# Side-chain swaps in a minibinder against a STAS domain-containing protein

Target, a STAS domain-containing protein from Gammaproteobacteria: MSSLAEIRHEGAFRFTLQGDMSFASARSLLQQSQVLFPVGGDFSLDLSAVQHSDSAGVALLLEWLAAAQAGGGRLEITGLPASMRAIAGVCNLQELLPLDEEE

Starting binder, a helical miniprotein of 92 residues: NKKKEQDIRLILILIKILYKLIVKKIKKVKKKLKKMSKEEKKKAVKEVVDAANKFIKDIKSFLKEEGLDSEKLISMMKKLEKPVKDLVKAAQ

This is the structural model for those sequences.
Amino acid sequence: MSSLAEIRHEGAFRFTLQGDMSFASARSLLQQSQVLFPVGGDFSLDLSAVQHSDSAGVALLLEWLAAAQAGGGRLEITGLPASMRAIAGVCNLQELLPLDEEE
Amino acid sequence: NKKKEQDIRLILILIKILYKLIVKKIKKVKKKLKKMSKEEKKKAVKEVVDAANKFIKDIKSFLKEEGLDSEKLISMMKKLEKPVKDLVKAAQ
């Protein structure tokens, strides 16, 4: 089975995620993050290349935000997919995002 | 089969996270209902209803696509229905 989603290290503390961010890809994404994401320290994850997402994507972000905070760092999320907004409107994710961008 | 069982276990963990988040939001909204205007109630309830419906839809779609039949997953989805309905009724 080819990967439905990939986290890429873009250098330094920058990461991108492309493909599906969903229940189908959640195991793979979590495994990749355990290898790639730094423990302690600040990093960023750009989601603008995510093609499909669902509620599992929100749960993954919550896990990653919590893990970064527990390690003493900060995770910055950019390019949040519109498909996550219903769940993201629940209070915790909204409070953890850096800025609410108007379009 | 063993890979499918591991996938279901991971999905149950993610579902529990989302379930707890939505129930926590329901509890916060219920505590504030008496202090809210009619428009504030409508907006707050809509946010919860939309989140719960999206969550249930996503789980159902995944189960259908994978051909999975998990009583634990179905039970977790159904546990949201009553709190959401109760919130909607309380906000009326």
């Amino acid at each position: 089975m080819s990967s439905l989603a990939e986290i890429r290290h873009e250098g330094a503390f920058r990461f991108t995620l492309q493909g599906d961010m969903s229940f189908a890809s959640a195991r793979s994404l979590l495994q990749q993050s355990q290898v790639l994401f730094p423990v302690g320290g600040d990093f960023s994850l750009d989601l603008s290349a995510v093609q499909h997402s669902d509620s599992a994507g929100v749960a993954l972000l919550l896990e990653w935000l919590a893990a970064a905070q527990a390690g003493g760092g900060r995770l910055e999320i950019t390019g949040l997919p519109a498909s996550m907004r219903a769940i993201a409107g629940v209070c915790n994710l909204q409070e953890l995002l850096p800025l609410d961008e108007e379009e | 089969n063993k890979k499918k069982e591991q996938d279901i276990r991971l999905i149950l963990i993610l579902i529990k996270i989302l379930y707890k988040l939505i129930v926590k939001k329901i509890k916060k909204v219920k505590k504030k209902l008496k202090k809210m205007s009619k428009e504030e109630k409508k907006k707050a309830v809509k946010e919860v209803v939309d989140a719960a419906n999206k969550f249930i839809k996503d789980i159902k779609s995944f189960l259908k696509e994978e051909g999975l039949d998990s009583e634990k997953l179905i039970s977790m989805m159904k546990k949201l229905e009553k709190p959401v309905k109760d919130l909607v009724k309380a906000a009326q």

The target site is mostly helical. F23, L30, V58, A59, L60, L62, I87, V90 and C91 supply nonpolar surface, while R27, D54, S55 and E63 offer charges and hydrogen bonds. The binder meets this site with its first two helices. All structures and binding changes described here are computational predictions, not experimental observations.

Each candidate is built on, and compared with, the current lead, which is initially the starting binder.

## L14A + L18F + D50T

In helix 1, binder L14 rests on target A59, and L18 on target S55, V58 and A59. Binder D50, in helix 2, grazes target A86. The candidate ranks worse. The pose shifts: A14 meets target F23, F18 only skims target S55, and T50 makes no lasting contact. Resizing both leucines probably spoils the fit, though no swap is isolated.

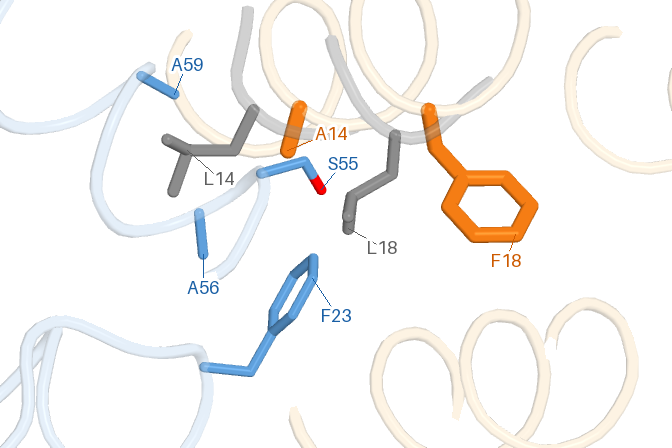
L14A and L18F near target F23, S55, A56 and A59, with the old binder laid onto the new pose, old side chains gray, new ones orange and target residues blue. Each close-up shows one of several predicted models, with close polar atoms joined by dashes; the text follows the consensus of the predictions, so the two can differ.

## A51L + F62L

In helix 2, binder A51 sits against target I87 and V90, and F62 against target F23 and A24. Predicted binding is greatly reduced. The binder can no longer be placed reliably, so crowding at position 51 and loss of the ring at 62 are only possible explanations.

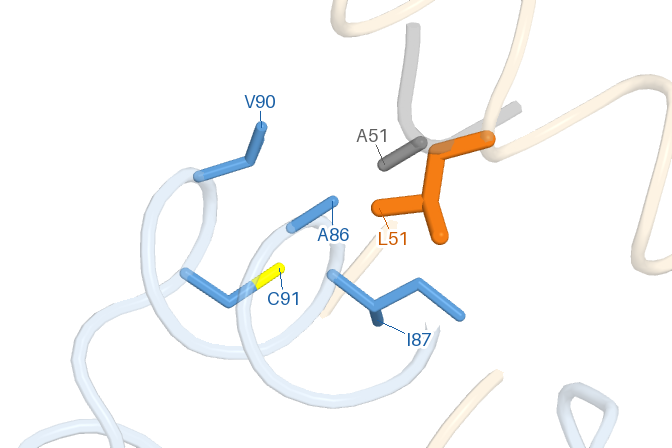
A51L beside target A86, I87, V90 and C91.

## D58Y

Binder D58, in helix 2, hydrogen-bonds to target S55 and lies against target F23 and the similarly charged D54. Predicted binding is essentially unchanged. In an altered pose, the tyrosine contacts only target F23. Relief of charge repulsion may offset the lost hydrogen bonds. The swap is not kept.

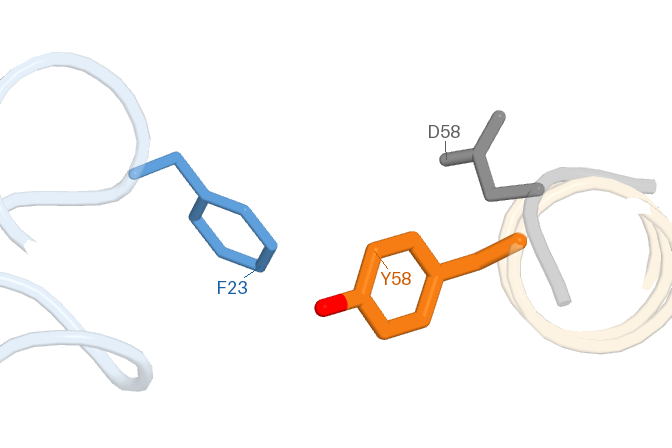
D58Y with target F23, the old binder laid onto the new pose.

## E47I

Binder E47, in helix 2, just brushes target A86. This candidate ranks about the same and is set aside. The isoleucine grazes target V90, and binder L18 picks up target C91. Position 47 seems too peripheral to matter much.

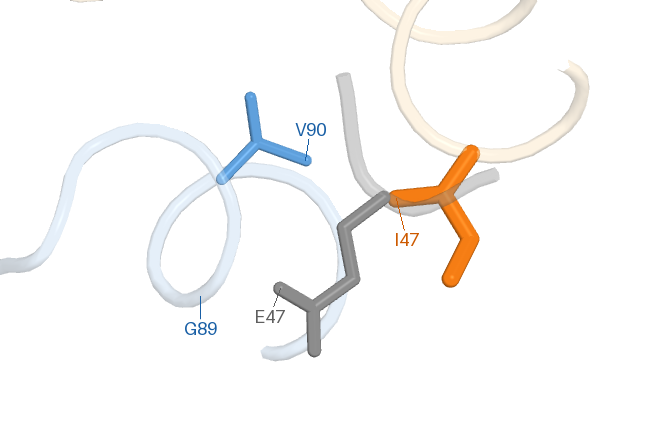
E47I near target G89 and V90.

## I17L

Binder I17, in helix 1, lies against target E63. Predicted binding is improved, and this candidate becomes the current lead. L17 itself only brushes target L62, but its neighbors gain: binder L14 reaches target L60, I15 reaches target A59, and L18 reaches target L62. Moving the side-chain branch away from the backbone may let the helix settle more closely.

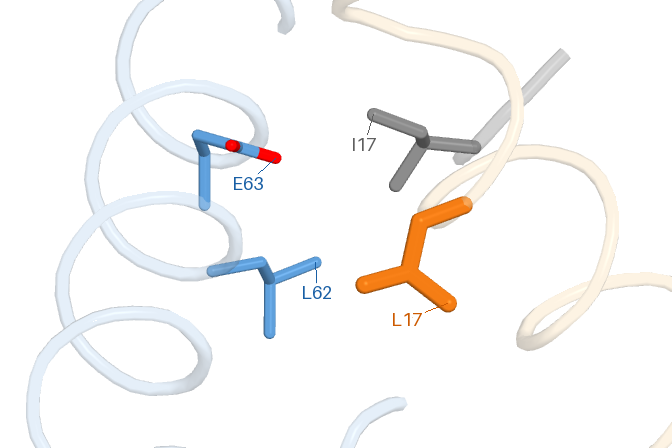
I17L beside target L62 and E63.

## V48Y + A51F + I59F

Along helix 2, binder V48 skims target V90, A51 meets target I87 and V90, and I59 meets target F23. The candidate ranks far worse. No dependable binding arrangement emerges. The added rings plausibly overfill this face, although their separate effects are unknown.

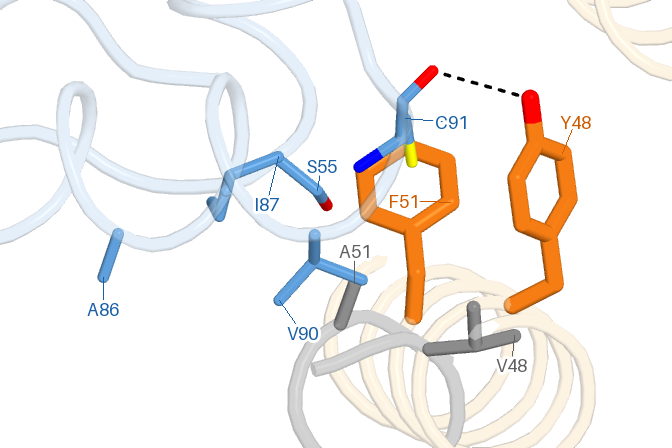
A51F and V48Y with target S55, A86, I87, V90 and C91.

## D7N + L14F + L18F

Binder D7, in helix 1, forms a salt bridge with target R27. Binder L14 touches target A59 and L60, and L18 touches target S55, V58, A59, L62 and I87. Together the swaps are expected to hurt. N7 makes a hydrogen bond in place of the salt bridge. Both rings find broad contact, but binder I15 loses target F23 and A59, and binder L21 loses target L62. The rings may gain their contacts at their neighbors' expense.

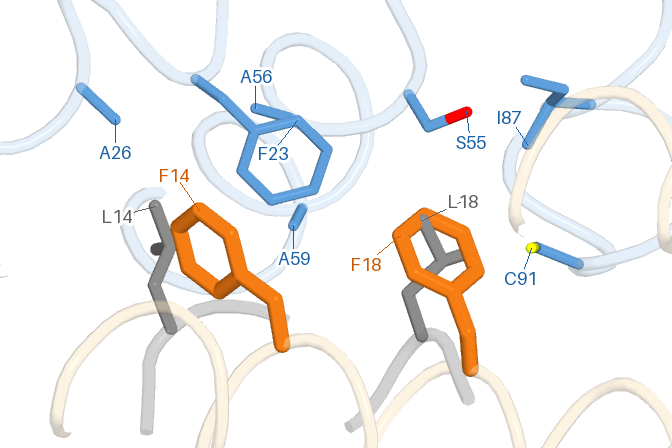
L18F and L14F among target F23, A26, S55, A56, A59, I87 and C91.

## L14E + D58S

Binder L14 covers target A59 and L60, while D58 hydrogen-bonds to the side chain and backbone of target S55. This candidate is expected to be a much weaker binder. Its position on the target is uncertain. A charge on nonpolar surface and a shorter reach toward target S55 could both contribute.

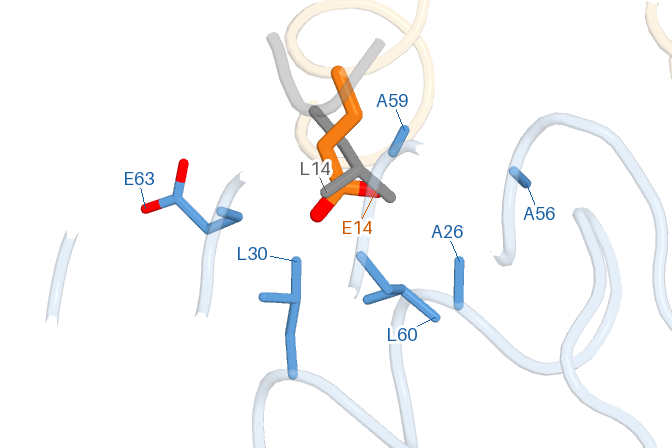
L14E near target L30, A59, L60 and E63, the variant laid onto the earlier design's pose.

## L14E + K25G

Binder L14 again starts on target A59 and L60, and K25, farther along helix 1, leans on target V90. Predicted binding is reduced. E14 keeps target A59 but sits close to the negative target E63, and G25 hardly reaches target V90. Repulsion is a likely cost, and glycine may also loosen the helix.

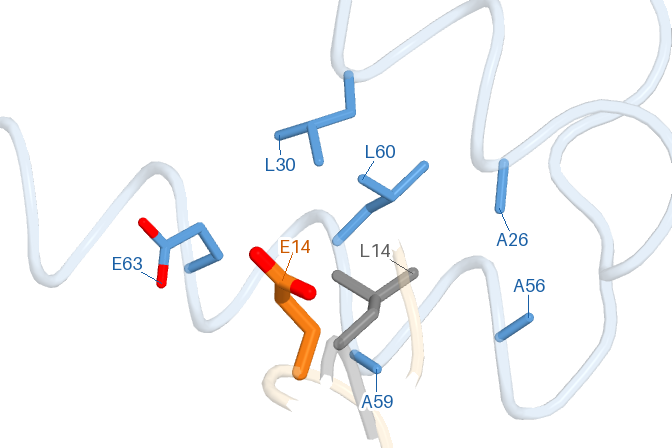
L14E with target A26, L30, A56, A59, L60 and E63.

## L14F

Here binder L14, which contacts target A59 and L60, changes alone. The swap is predicted to diminish binding. The ring keeps both partners and adds target L30 and E63, while binder I15 gains target A56. These contacts do not explain the decline; leucine's shape may simply suit the spot better.

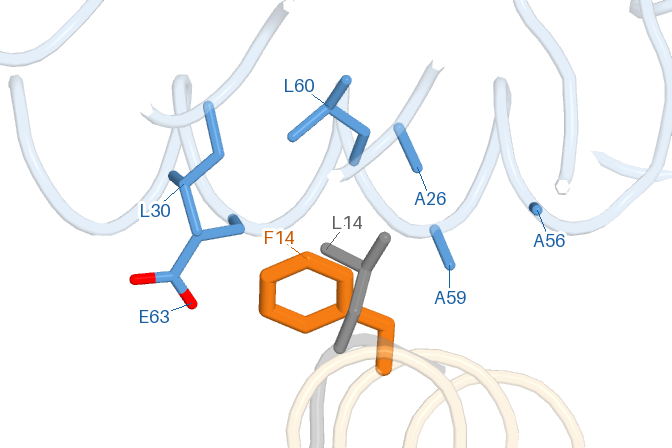
L14F with target A26, L30, A56, A59, L60 and E63.

## F62Y

In the current lead, binder F62 rests against target F23. The swap is expected to help and is carried forward. Y62 keeps the same partner, and binder I15 loses target A59, so the contacts give no clear reason for the gain. Tyrosine does preserve the aromatic pairing while adding a hydroxyl that can face water.

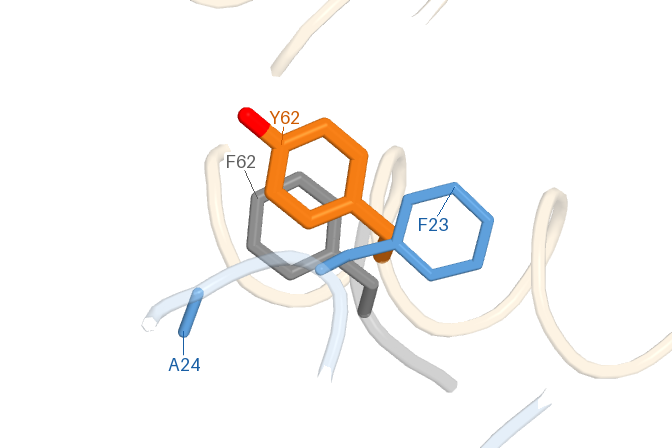
F62Y beside target F23 and A24.

## K2N + K3E + L73I

Binder K2 and K3 in helix 1, like L73 in helix 3, have no consistent contact with the target. The candidate ranks better and becomes the current lead. Of the new residues only E3 reaches the target, brushing R27. Binder L10 gains target A26 and L17 gains target A59 and L62, while L14 loses target L60 and L18 loses target L62. Removing positive charge near target R27 may help, but no single swap can be credited.

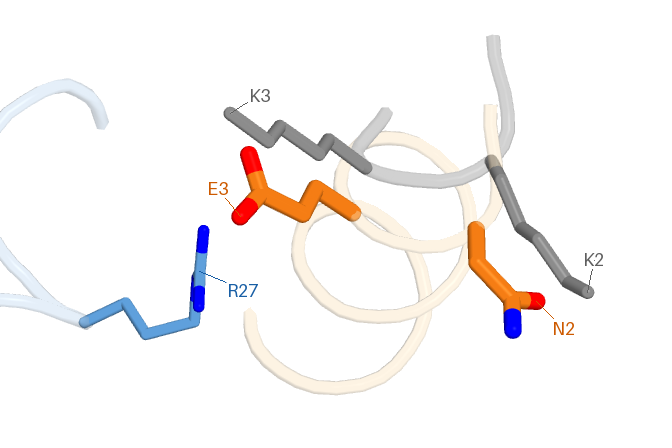
K3E and K2N near target R27.

## Q6K

Binder Q6, in helix 1, lightly contacts target R27. Predicted binding stays about level, and glutamine is retained. The lysine lies along target R27, where added packing may cancel the repulsion between positive charges.

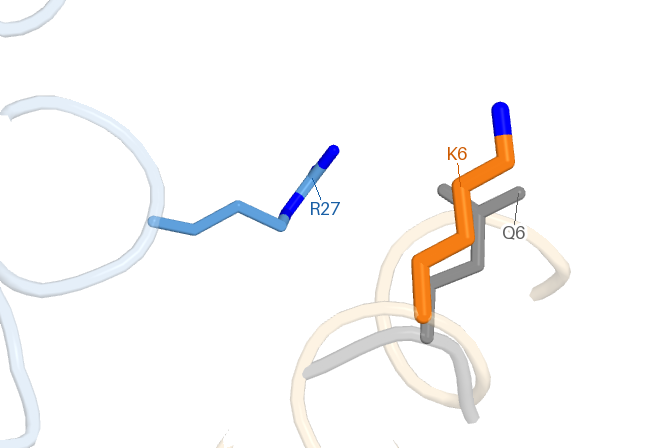
Q6K beside target R27.

## Y62L

Binder Y62 now lies against target F23 and A24. Predicted binding is sharply reduced, and the binder has no trustworthy placement. Since phenylalanine and tyrosine both support a modelled complex, this lone swap suggests that target F23 needs an aromatic partner here, and that hydrophobicity alone is not enough.

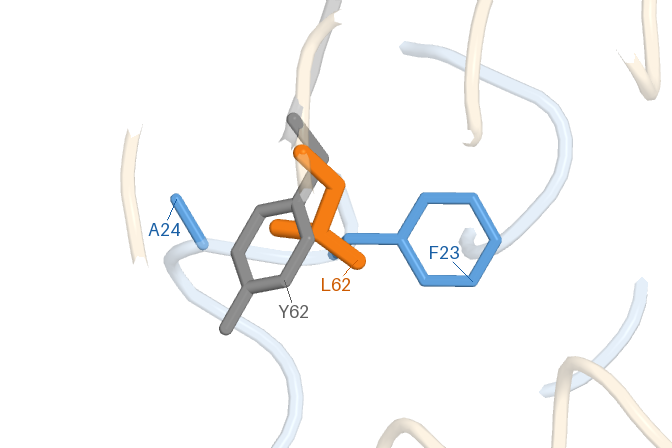
Y62L with target F23 and A24, the variant laid onto the earlier design's pose.

## D7E + D58S

Binder D7 pairs with target R27, and D58 hydrogen-bonds to target S55 next to D54. The candidate ranks far worse, with no reliable complex to inspect. Both candidates carrying D58S fare very poorly, which casts suspicion on serine, but neither isolates it. Lost hydrogen bonds are probably not the whole explanation, because D58Y is tolerated in the starting binder.

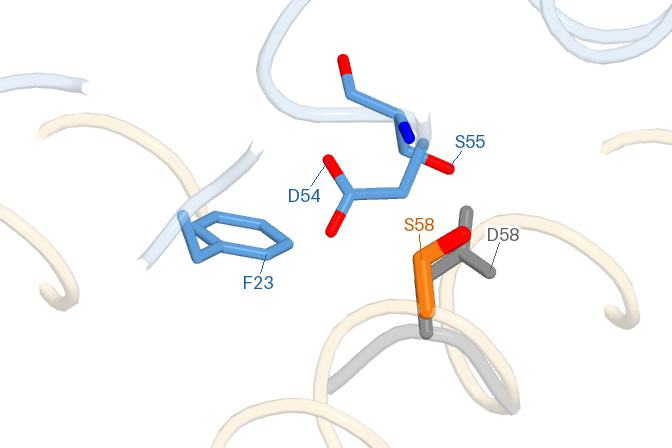
D58S near target F23, D54 and S55, the variant laid onto the earlier design's pose.

## E3Q

Binder E3 makes glancing contact with target R27. Predicted binding is effectively unchanged, so E3 stays. Glutamine makes the same light contact, suggesting that the earlier gain does not depend on a negative charge at this position.

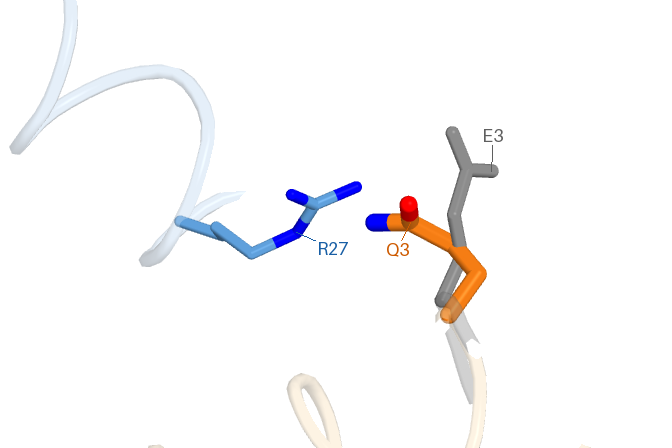
E3Q near target R27.

## L17Y

Binder L17 sits against target A59, L62 and E63. The result is expected to be a weaker binder. Tyrosine keeps target L62 and E63 but gives up A59, and binder L18 loses target V58. The larger ring may prop this part of helix 1 away from the surface.

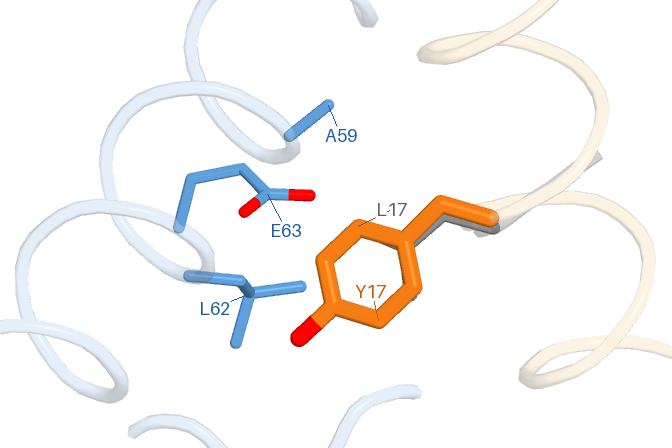
L17Y with target A59, L62 and E63.

## I13R + F55L

Binder I13, in helix 1, has no stable target contact, and F55, in helix 2, skims target S55 and I87. The pair is predicted to boost binding, and both swaps enter the current lead. R13 forms a salt bridge with target E63, while L55 lightly touches target F23, S55 and I87. Binder D58 gains target F23, and L17 loses target E63. The salt bridge is an attractive explanation, but F55L may contribute too.

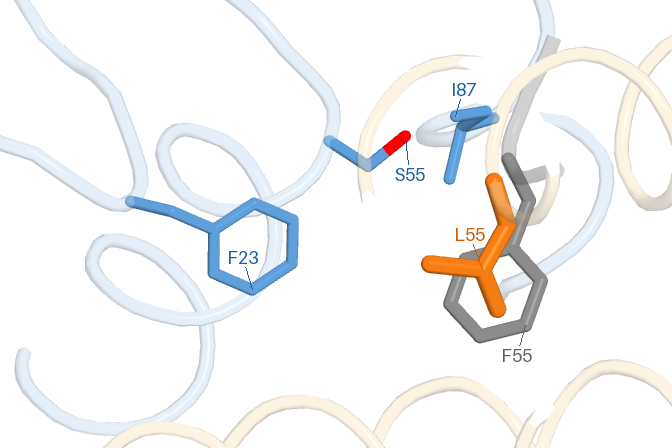
F55L among target F23, S55 and I87.

## I11A + E65K + E71Q

Binder I11, in helix 1, contacts target F23, whereas E65 in helix 2 and E71 in helix 3 have no regular target partner. The candidate ranks about the same and is not adopted. A11 only grazes target F23, and K65 brushes target D20. Binder L21 loses target L62, and D58 loses target F23. These contacts may be dispensable, or the charge changes may compensate.

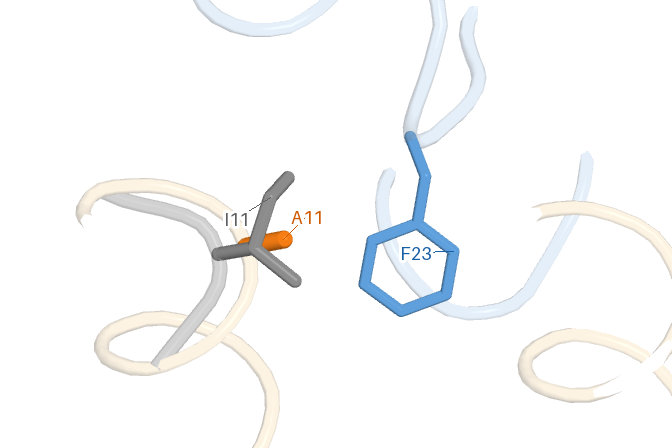
I11A beside target F23.

## The final design

The best design carries K2N + K3E + I13R + L17 from the I17L swap + F55L + F62Y + L73I. It ranks far better than the starting binder, and its interface is predicted with confidence.

Final sequence: NNEKEQDIRLILRLIKLLYKLIVKKIKKVKKKLKKMSKEEKKKAVKEVVDAANKLIKDIKSYLKEEGLDSEKIISMMKKLEKPVKDLVKAAQ

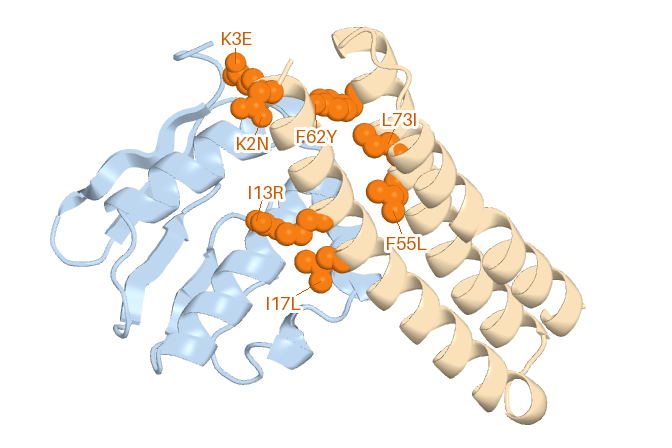
The whole final complex, with the target pale blue, the binder pale orange and side chains that differ from the start as orange spheres.

## What the target wants from a binder

The predictions favor an aliphatic face on helix 1, with binder L10, L14, L17, L18 and L21 covering target L30, V58, A59, L62 and C91. Leucine ranks above isoleucine and tyrosine at position 17, and above phenylalanine at 14, even though that ring touches more of the target.

Target F23 is surrounded by binder I11, I15, D58, I59 and Y62. Position 62 shows the clearest preference, for an aromatic ring and especially tyrosine. Complementary charges border this core: in the final model binder D7 and E3 pair with target R27, although glutamine serves equally at position 3, and binder R13 pairs with target E63. Binder D58 hydrogen-bonds to target S55, and the small A51 fits against target I87 and V90.

The predictions argue directly against leucine at binder position 62, phenylalanine at 14 and tyrosine at 17. On the weaker evidence of combined swaps, they also disfavor glutamate at 14, phenylalanine at 18, bulky residues at 51 and serine at 58.